A site that mixes a helix, a loop and a short strand poses a varied chemical problem. An antibody must cover nonpolar surface without leaving charged groups or backbone amides buried and unpaired. Here such a site lies on the UPF0102 protein SAMN02745885_00201 from Carboxydocella, and the binder is an antibody Fv.

Target sequence: MKKKELGNLGEEIAAQYLAQQGYKIIARNLKLKKGEVDILCKDSENNLVLVEVKTCSKFSPVPAIENITRVKKNRLRRLWQELTSIYNCDNGYIMAIAIYYEGHETNIMAYILD

Starting design: VH: QVQLQESGAEVMKPGASVKISCKATGYLLSLYQQEWVKQRPGHGLEWIGEIHPILDEIYYNEKFKGKATFTADTSSNTAYMQLSSLTSEDSAVYYCARLQNFQRYWGQGTTLTVSS VL: DIELTQSPATLSVTPGDSVSLSCRASQSVDKYLHWYQQKSHESPRLLIKYATILLSGIPSRFSGSGSGTDFTLSINSVETEDFGMYFCQQSSSRSKTFGGGTKLEIK

All structures and changes in binding described here are computed predictions, not laboratory observations. Numbering is sequential along each chain and follows no antibody scheme. Each round edits the reference, meaning the best design so far.

## Round 1

The edits are heavy-chain L31I+Q100D, in CDR-H1 and CDR-H3. The starting design cannot be placed reliably on the target, so the old residues have no assignable contacts.

Predicted binding is improved, and both edits enter the reference. Heavy-chain I31 rests against target Q16, Y17 and I108, while heavy-chain D100 only grazes target N107 and I108. The branched isoleucine may suit the space between helix and strand, although neither edit is tested alone.

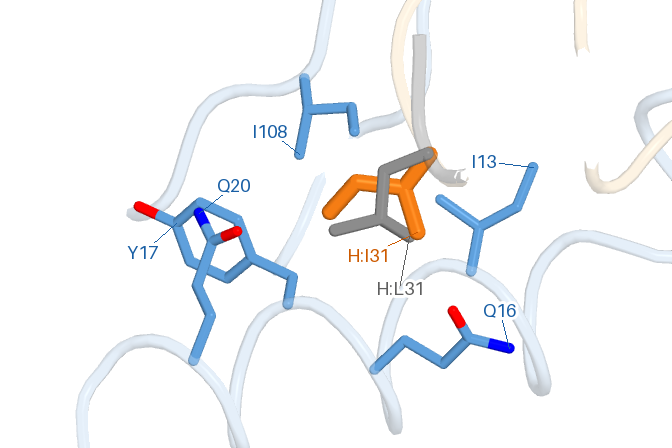
Heavy-chain L31I near target Q16, Y17 and I108, with the old side chain gray, the new one orange and target residues blue. Here and below, any dashes link polar atoms that lie close in one sampled model; the discussion ignores those that don't recur across predictions.

## Round 2

Heavy-chain L55A shortens a CDR-H2 leucine that contacts target M1 and L9.

The edit improves predicted binding and is carried forward. Alanine still reaches target L9. Heavy-chain L28, Y32 and Q33 gain contacts with target Q16, T106 and H104, respectively, while some others disappear, including that of heavy-chain I31 with target I108. Less bulk probably lets the neighboring loops settle differently.

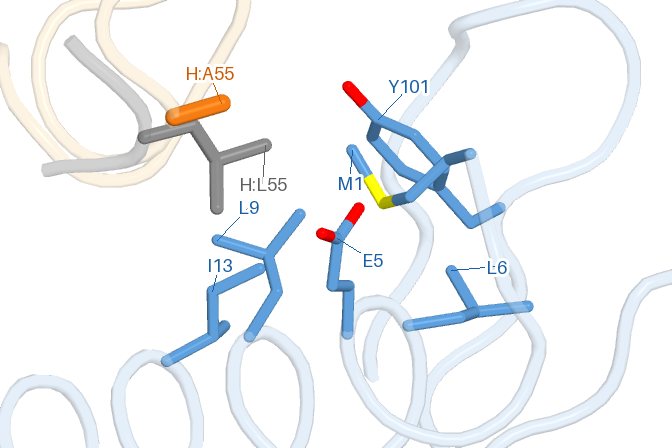
Heavy-chain L55A beside target M1, L9 and I13.

## Round 3

In CDR-H3, heavy-chain N101L replaces an asparagine whose backbone hydrogen-bonds to target N107.

Predicted binding is reduced, so the reference stands. Leucine keeps the backbone bond and lies against target F59 and N107, but heavy-chain H52 loses its hydrogen bond to target Y101. Since the light chain also gains contacts, the interface offers no clear explanation.

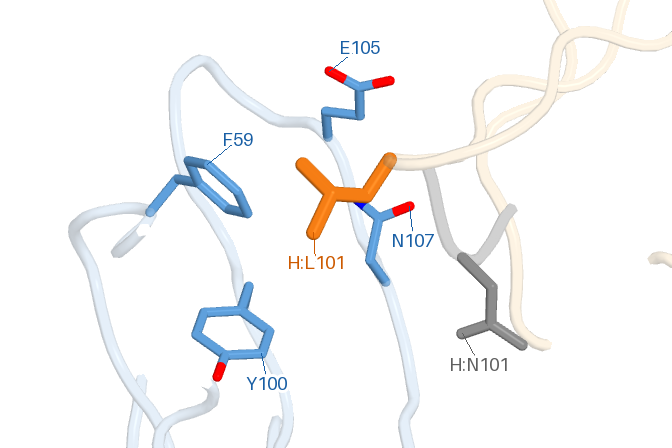
Heavy-chain N101L near target F59 and N107, with the old binder superimposed on the new pose.

## Round 4

Heavy-chain E50L+F102S alters two loops. The CDR-H2 glutamate brushes target H104, and the CDR-H3 phenylalanine contacts target F59 and makes a backbone hydrogen bond to target N107.

The pair greatly reduces predicted binding and is discarded. The leucine remains marginal, the serine finds no lasting partner, and the salt bridge from light-chain K49 to target E105 breaks. Losing the aromatic ring is a plausible cause, though its effect cannot be separated from removing the glutamate.

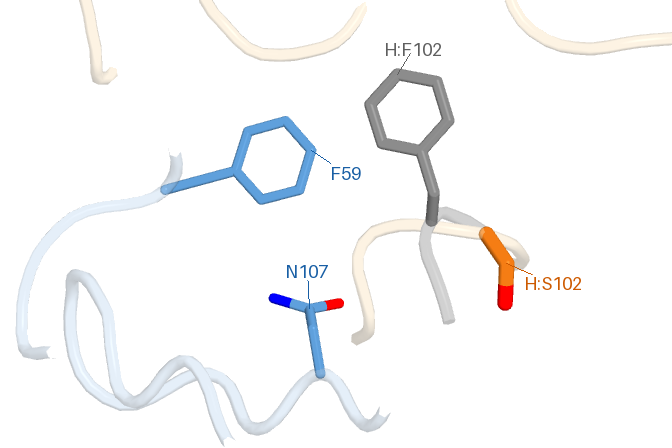
Heavy-chain F102S with target F59 and N107.

## Round 5

Next comes heavy-chain H52F+L99S. The CDR-H2 histidine touches and hydrogen-bonds to target Y101, while the CDR-H3 leucine lies against target E105.

With these edits predicted binding is improved, and both are kept. Phenylalanine spans target L9 and Y101, and serine makes only glancing contact with target E105 and T106. Heavy-chain I31 adds contacts with target I13 and I108, and light-chain K96 bonds to the backbone of target H104. Better nonpolar coverage may outweigh the hydrogen bonds lost, and withdrawing leucine from a carboxylate may also help.

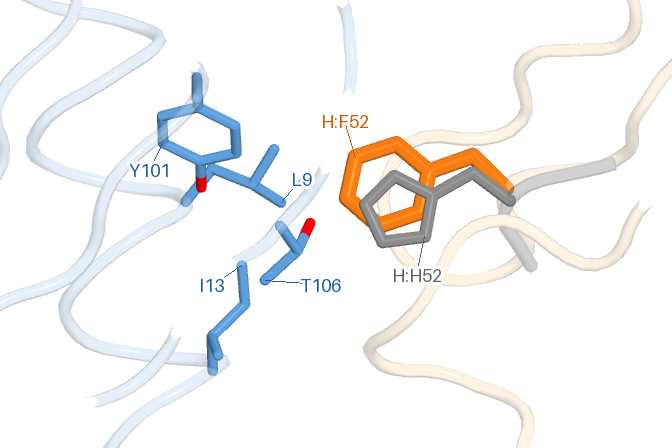
Heavy-chain H52F among target L9, I13, Y101 and T106.

## Round 6

Heavy-chain Q33S changes a CDR-H1 glutamine that contacts target E105 and hydrogen-bonds to both the backbone and side chain of target T106.

Predicted binding is sharply reduced, and the glutamine stays. Serine merely skims target H104, and the bonds from heavy-chain N101 to target N107 and light-chain K96 to target H104 vanish. Heavy-chain E35 also ends up near the like-charged target E105. Serine is polar but apparently too short to sustain this network.

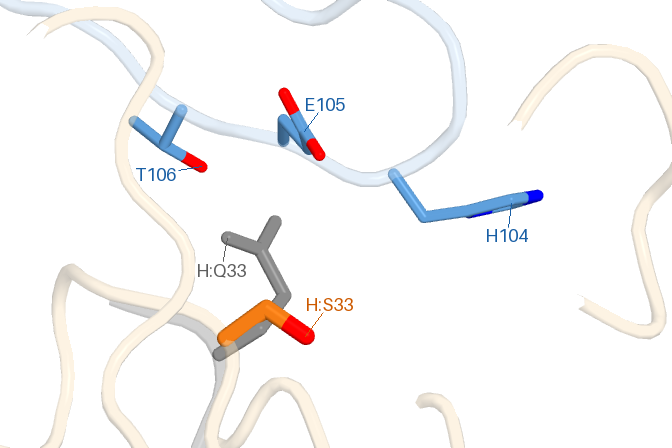
Heavy-chain Q33S beside target H104, E105 and T106.

## Round 7

Heavy-chain I31Q+A55I replaces the isoleucine seated among target I13, Q16, Y17 and I108, together with the alanine beside target L9.

A large reduction in predicted binding follows, and neither edit is kept. The variant has no reliable placement, so new contacts cannot be read. An amide in largely nonpolar surroundings could be costly, as could renewed bulk where round 2 favored alanine.

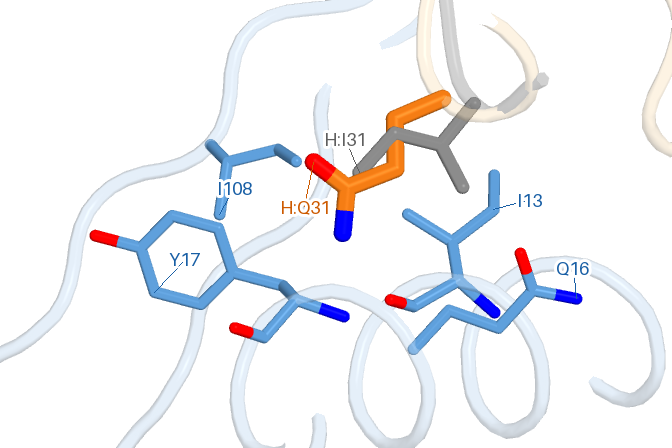
Heavy-chain I31Q near target I13, Q16, Y17 and I108, with the variant superimposed on the reference pose.

## Round 8

Heavy-chain I31R+N101D changes the same isoleucine between helix and strand, plus the asparagine that touches target N107 and bonds to it through the backbone.

Predicted binding is again greatly reduced, leaving the reference in place. No dependable complex emerges. The cost of burying charge, particularly arginine among nonpolar side chains, is a likely reason, but either edit could be responsible.

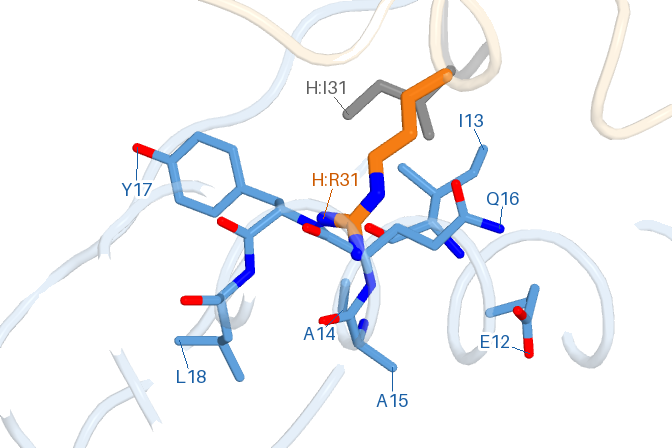
Heavy-chain I31R near target I13, Q16 and Y17, with the variant overlaid on the reference pose.

## Round 9

This round combines heavy-chain F52T + light-chain S93F. The phenylalanine covers target L9 and Y101, whereas the CDR-L3 serine scarcely reaches target H104.

The combination reduces predicted binding and is dropped. Threonine retains only faint contact with target Y101, and the new light-chain ring has no steady partner. Heavy-chain I31 and Y32 both lose target I108. Threonine is probably too small to bridge helix and loop, though the light-chain edit may contribute.

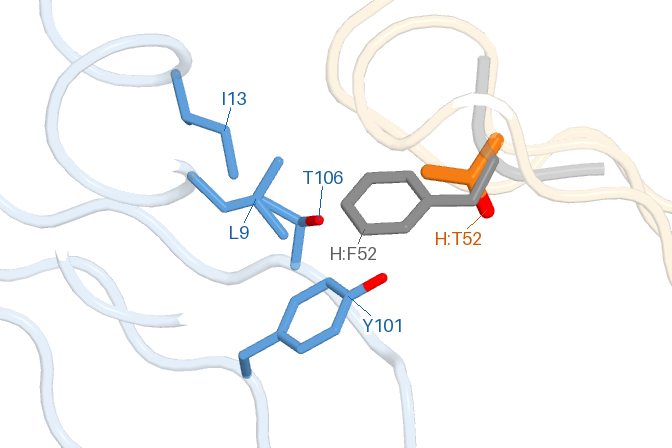
Heavy-chain F52T with target L9, I13, Y101 and T106.

## Round 10

In heavy-chain E50P + light-chain Y50R, both old residues make only light contact: the glutamate with target H104, and the CDR-L2 tyrosine with target E102 and E105.

Predicted binding is strongly reduced, and the reference holds. Proline does meet target H104, and arginine forms a salt bridge with target E102. However, heavy-chain Q33 loses its bond to the backbone of target T106, and heavy-chain F52 leaves target L9. Proline may distort the base of CDR-H2 at a cost that the new charge pair cannot repay.

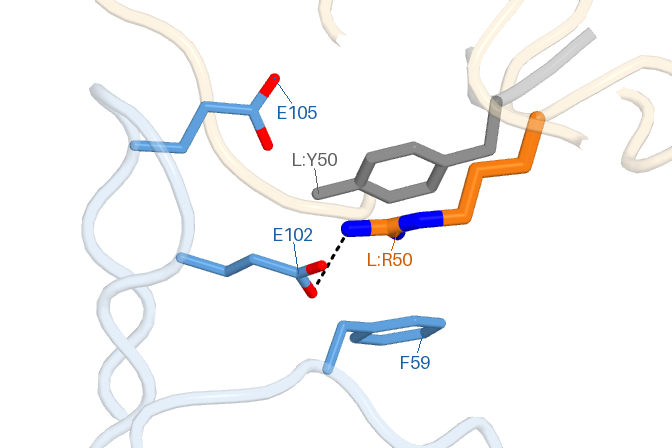
Light-chain Y50R near target F59, E102 and E105.

## Round 11

Heavy-chain S99N enlarges the serine that lies just within reach of target E105 and T106.

This edit reduces predicted binding and is set aside. Asparagine touches and hydrogen-bonds to target E105, but that carboxylate now sits near heavy-chain E35, and light-chain K96 loses its bond to target H104. Repulsion and disturbed neighbors seem to cost more than the new bond supplies.

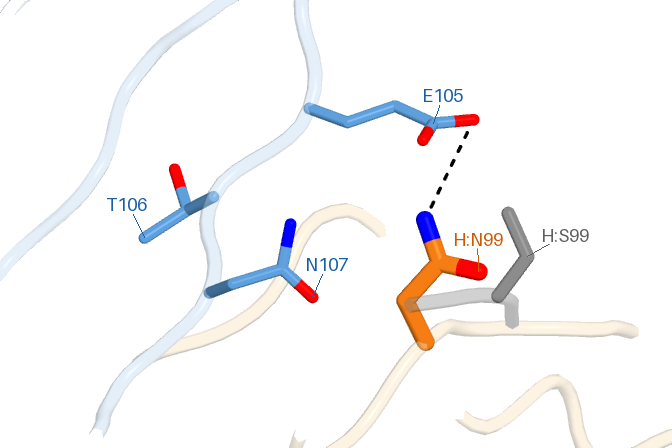
Heavy-chain S99N beside target E105, T106 and N107.

## Round 12

Heavy-chain Y27L + light-chain Y50N replaces two tyrosines. The first, in CDR-H1, grazes target Q20, and the second grazes target E102 and E105.

Predicted binding is reduced by a wide margin, so both tyrosines remain. Neither replacement holds a target contact, and heavy-chain L28, I31 and Y32 lose target Q16, I108 and T106, respectively. These losses suggest that heavy-chain Y27 supports the shape of CDR-H1, although its role is not isolated.

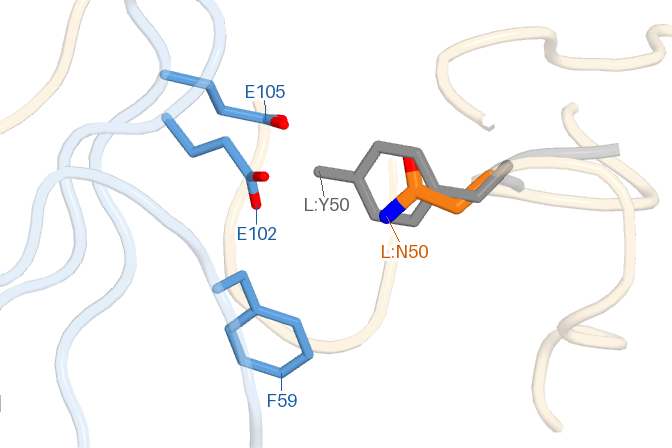
Light-chain Y50N with target F59, E102 and E105.

## Round 13

Heavy-chain S30N+I54T changes two residues facing the helix. The CDR-H1 serine hydrogen-bonds to target Q16, and the CDR-H2 isoleucine lies across target L9, E12, I13 and Q16.

The result is reduced predicted binding, and the pair is not retained. Asparagine hardly meets target Q16. Threonine takes over that hydrogen bond and keeps target E12 and I13, but loses L9. Exchanging nonpolar coverage for a relocated bond appears to be a poor trade.

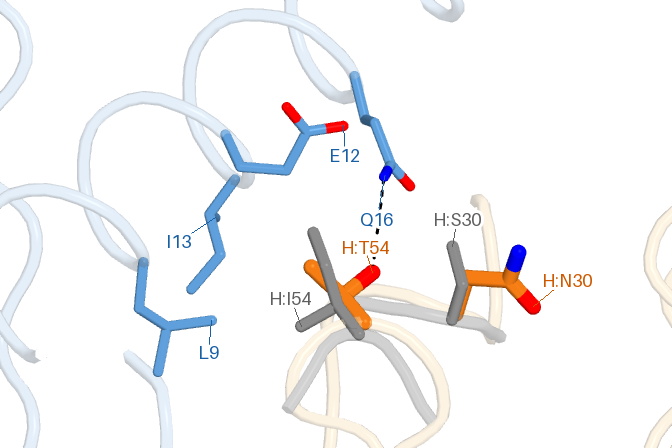
Heavy-chain S30N+I54T against target L9, E12, I13 and Q16.

## Round 14

Light-chain Y32L+S93K replaces a CDR-L1 tyrosine resting on target E102 and the serine at the fringe of target H104.

Predicted binding is reduced, and the reference is retained. Leucine still contacts target E102, the new lysine finds no stable partner, and light-chain K96 loses its bond to the backbone of target H104. That loss may matter, but the contacts explain little.

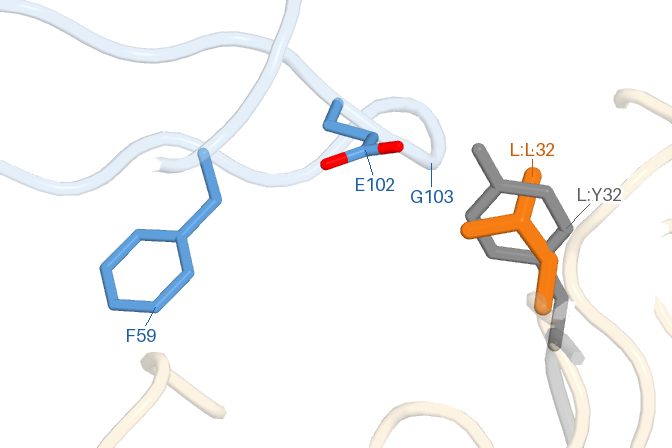
Light-chain Y32L near target F59, E102 and G103.

## Round 15

Heavy-chain S30Q+N101Y exchanges the serine bonded to target Q16 and the asparagine that touches and bonds to target N107.

Predicted binding is essentially unchanged, so the reference stays. Glutamine preserves the bond to target Q16, while tyrosine contacts target F59 and makes backbone bonds to target E105 and N107. Heavy-chain Q33 replaces light-chain K96 in bonding to the backbone of target H104. Gains and losses may roughly cancel.

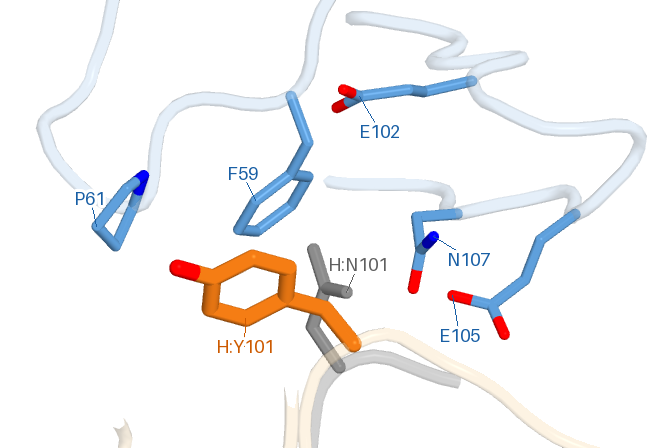
Heavy-chain N101Y among target F59, E105 and N107.

## The resulting design

The best design is the reference from round 5, carrying heavy-chain L31I+H52F+L55A+L99S+Q100D. Its predicted binding is greatly improved over the start, and its interface is modelled with moderate confidence.

Final design: VH: QVQLQESGAEVMKPGASVKISCKATGYLLSIYQQEWVKQRPGHGLEWIGEIFPIADEIYYNEKFKGKATFTADTSSNTAYMQLSSLTSEDSAVYYCARSDNFQRYWGQGTTLTVSS VL: DIELTQSPATLSVTPGDSVSLSCRASQSVDKYLHWYQQKSHESPRLLIKYATILLSGIPSRFSGSGSGTDFTLSINSVETEDFGMYFCQQSSSRSKTFGGGTKLEIK

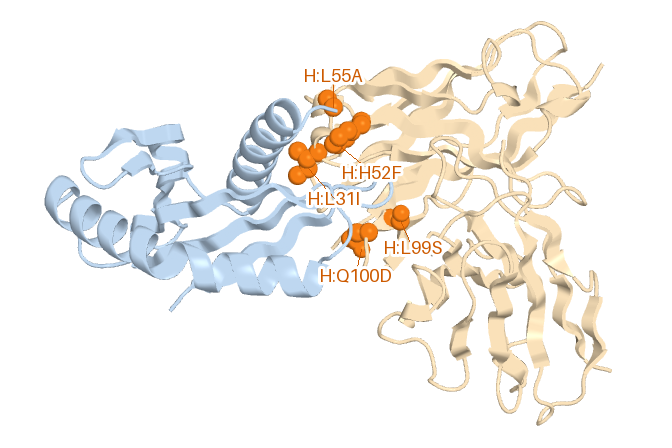
The whole final complex, with the target pale blue, the binder pale orange and side chains that differ from the start as orange spheres.

The predictions favor nonpolar coverage of the target helix and its surroundings: branched side chains at heavy-chain 31 and 54, an aromatic ring at heavy-chain 52 spanning target L9 and Y101, and a small residue at heavy-chain 55. Only the last preference rests on an isolated edit.

Along the target loop and strand, they favor well-placed polar groups. Heavy-chain Q33 supplies the reach to bond with target T106, heavy-chain N101 bonds to target N107, and light-chain K49 and K96 engage target E105 and the H104 backbone. Heavy-chain 99 does better as serine than as asparagine, and heavy-chain F102 adds a ring against target M109.

The same predictions argue against shortening heavy-chain Q33 or bringing heavy-chain E35 close to target E105. On the weaker evidence of paired edits, they also disfavor polar or charged residues at heavy-chain 31, replacing heavy-chain E50, and removing aromatic rings at or beside the interface. An added contact is worth little in these models if it costs the network already in place.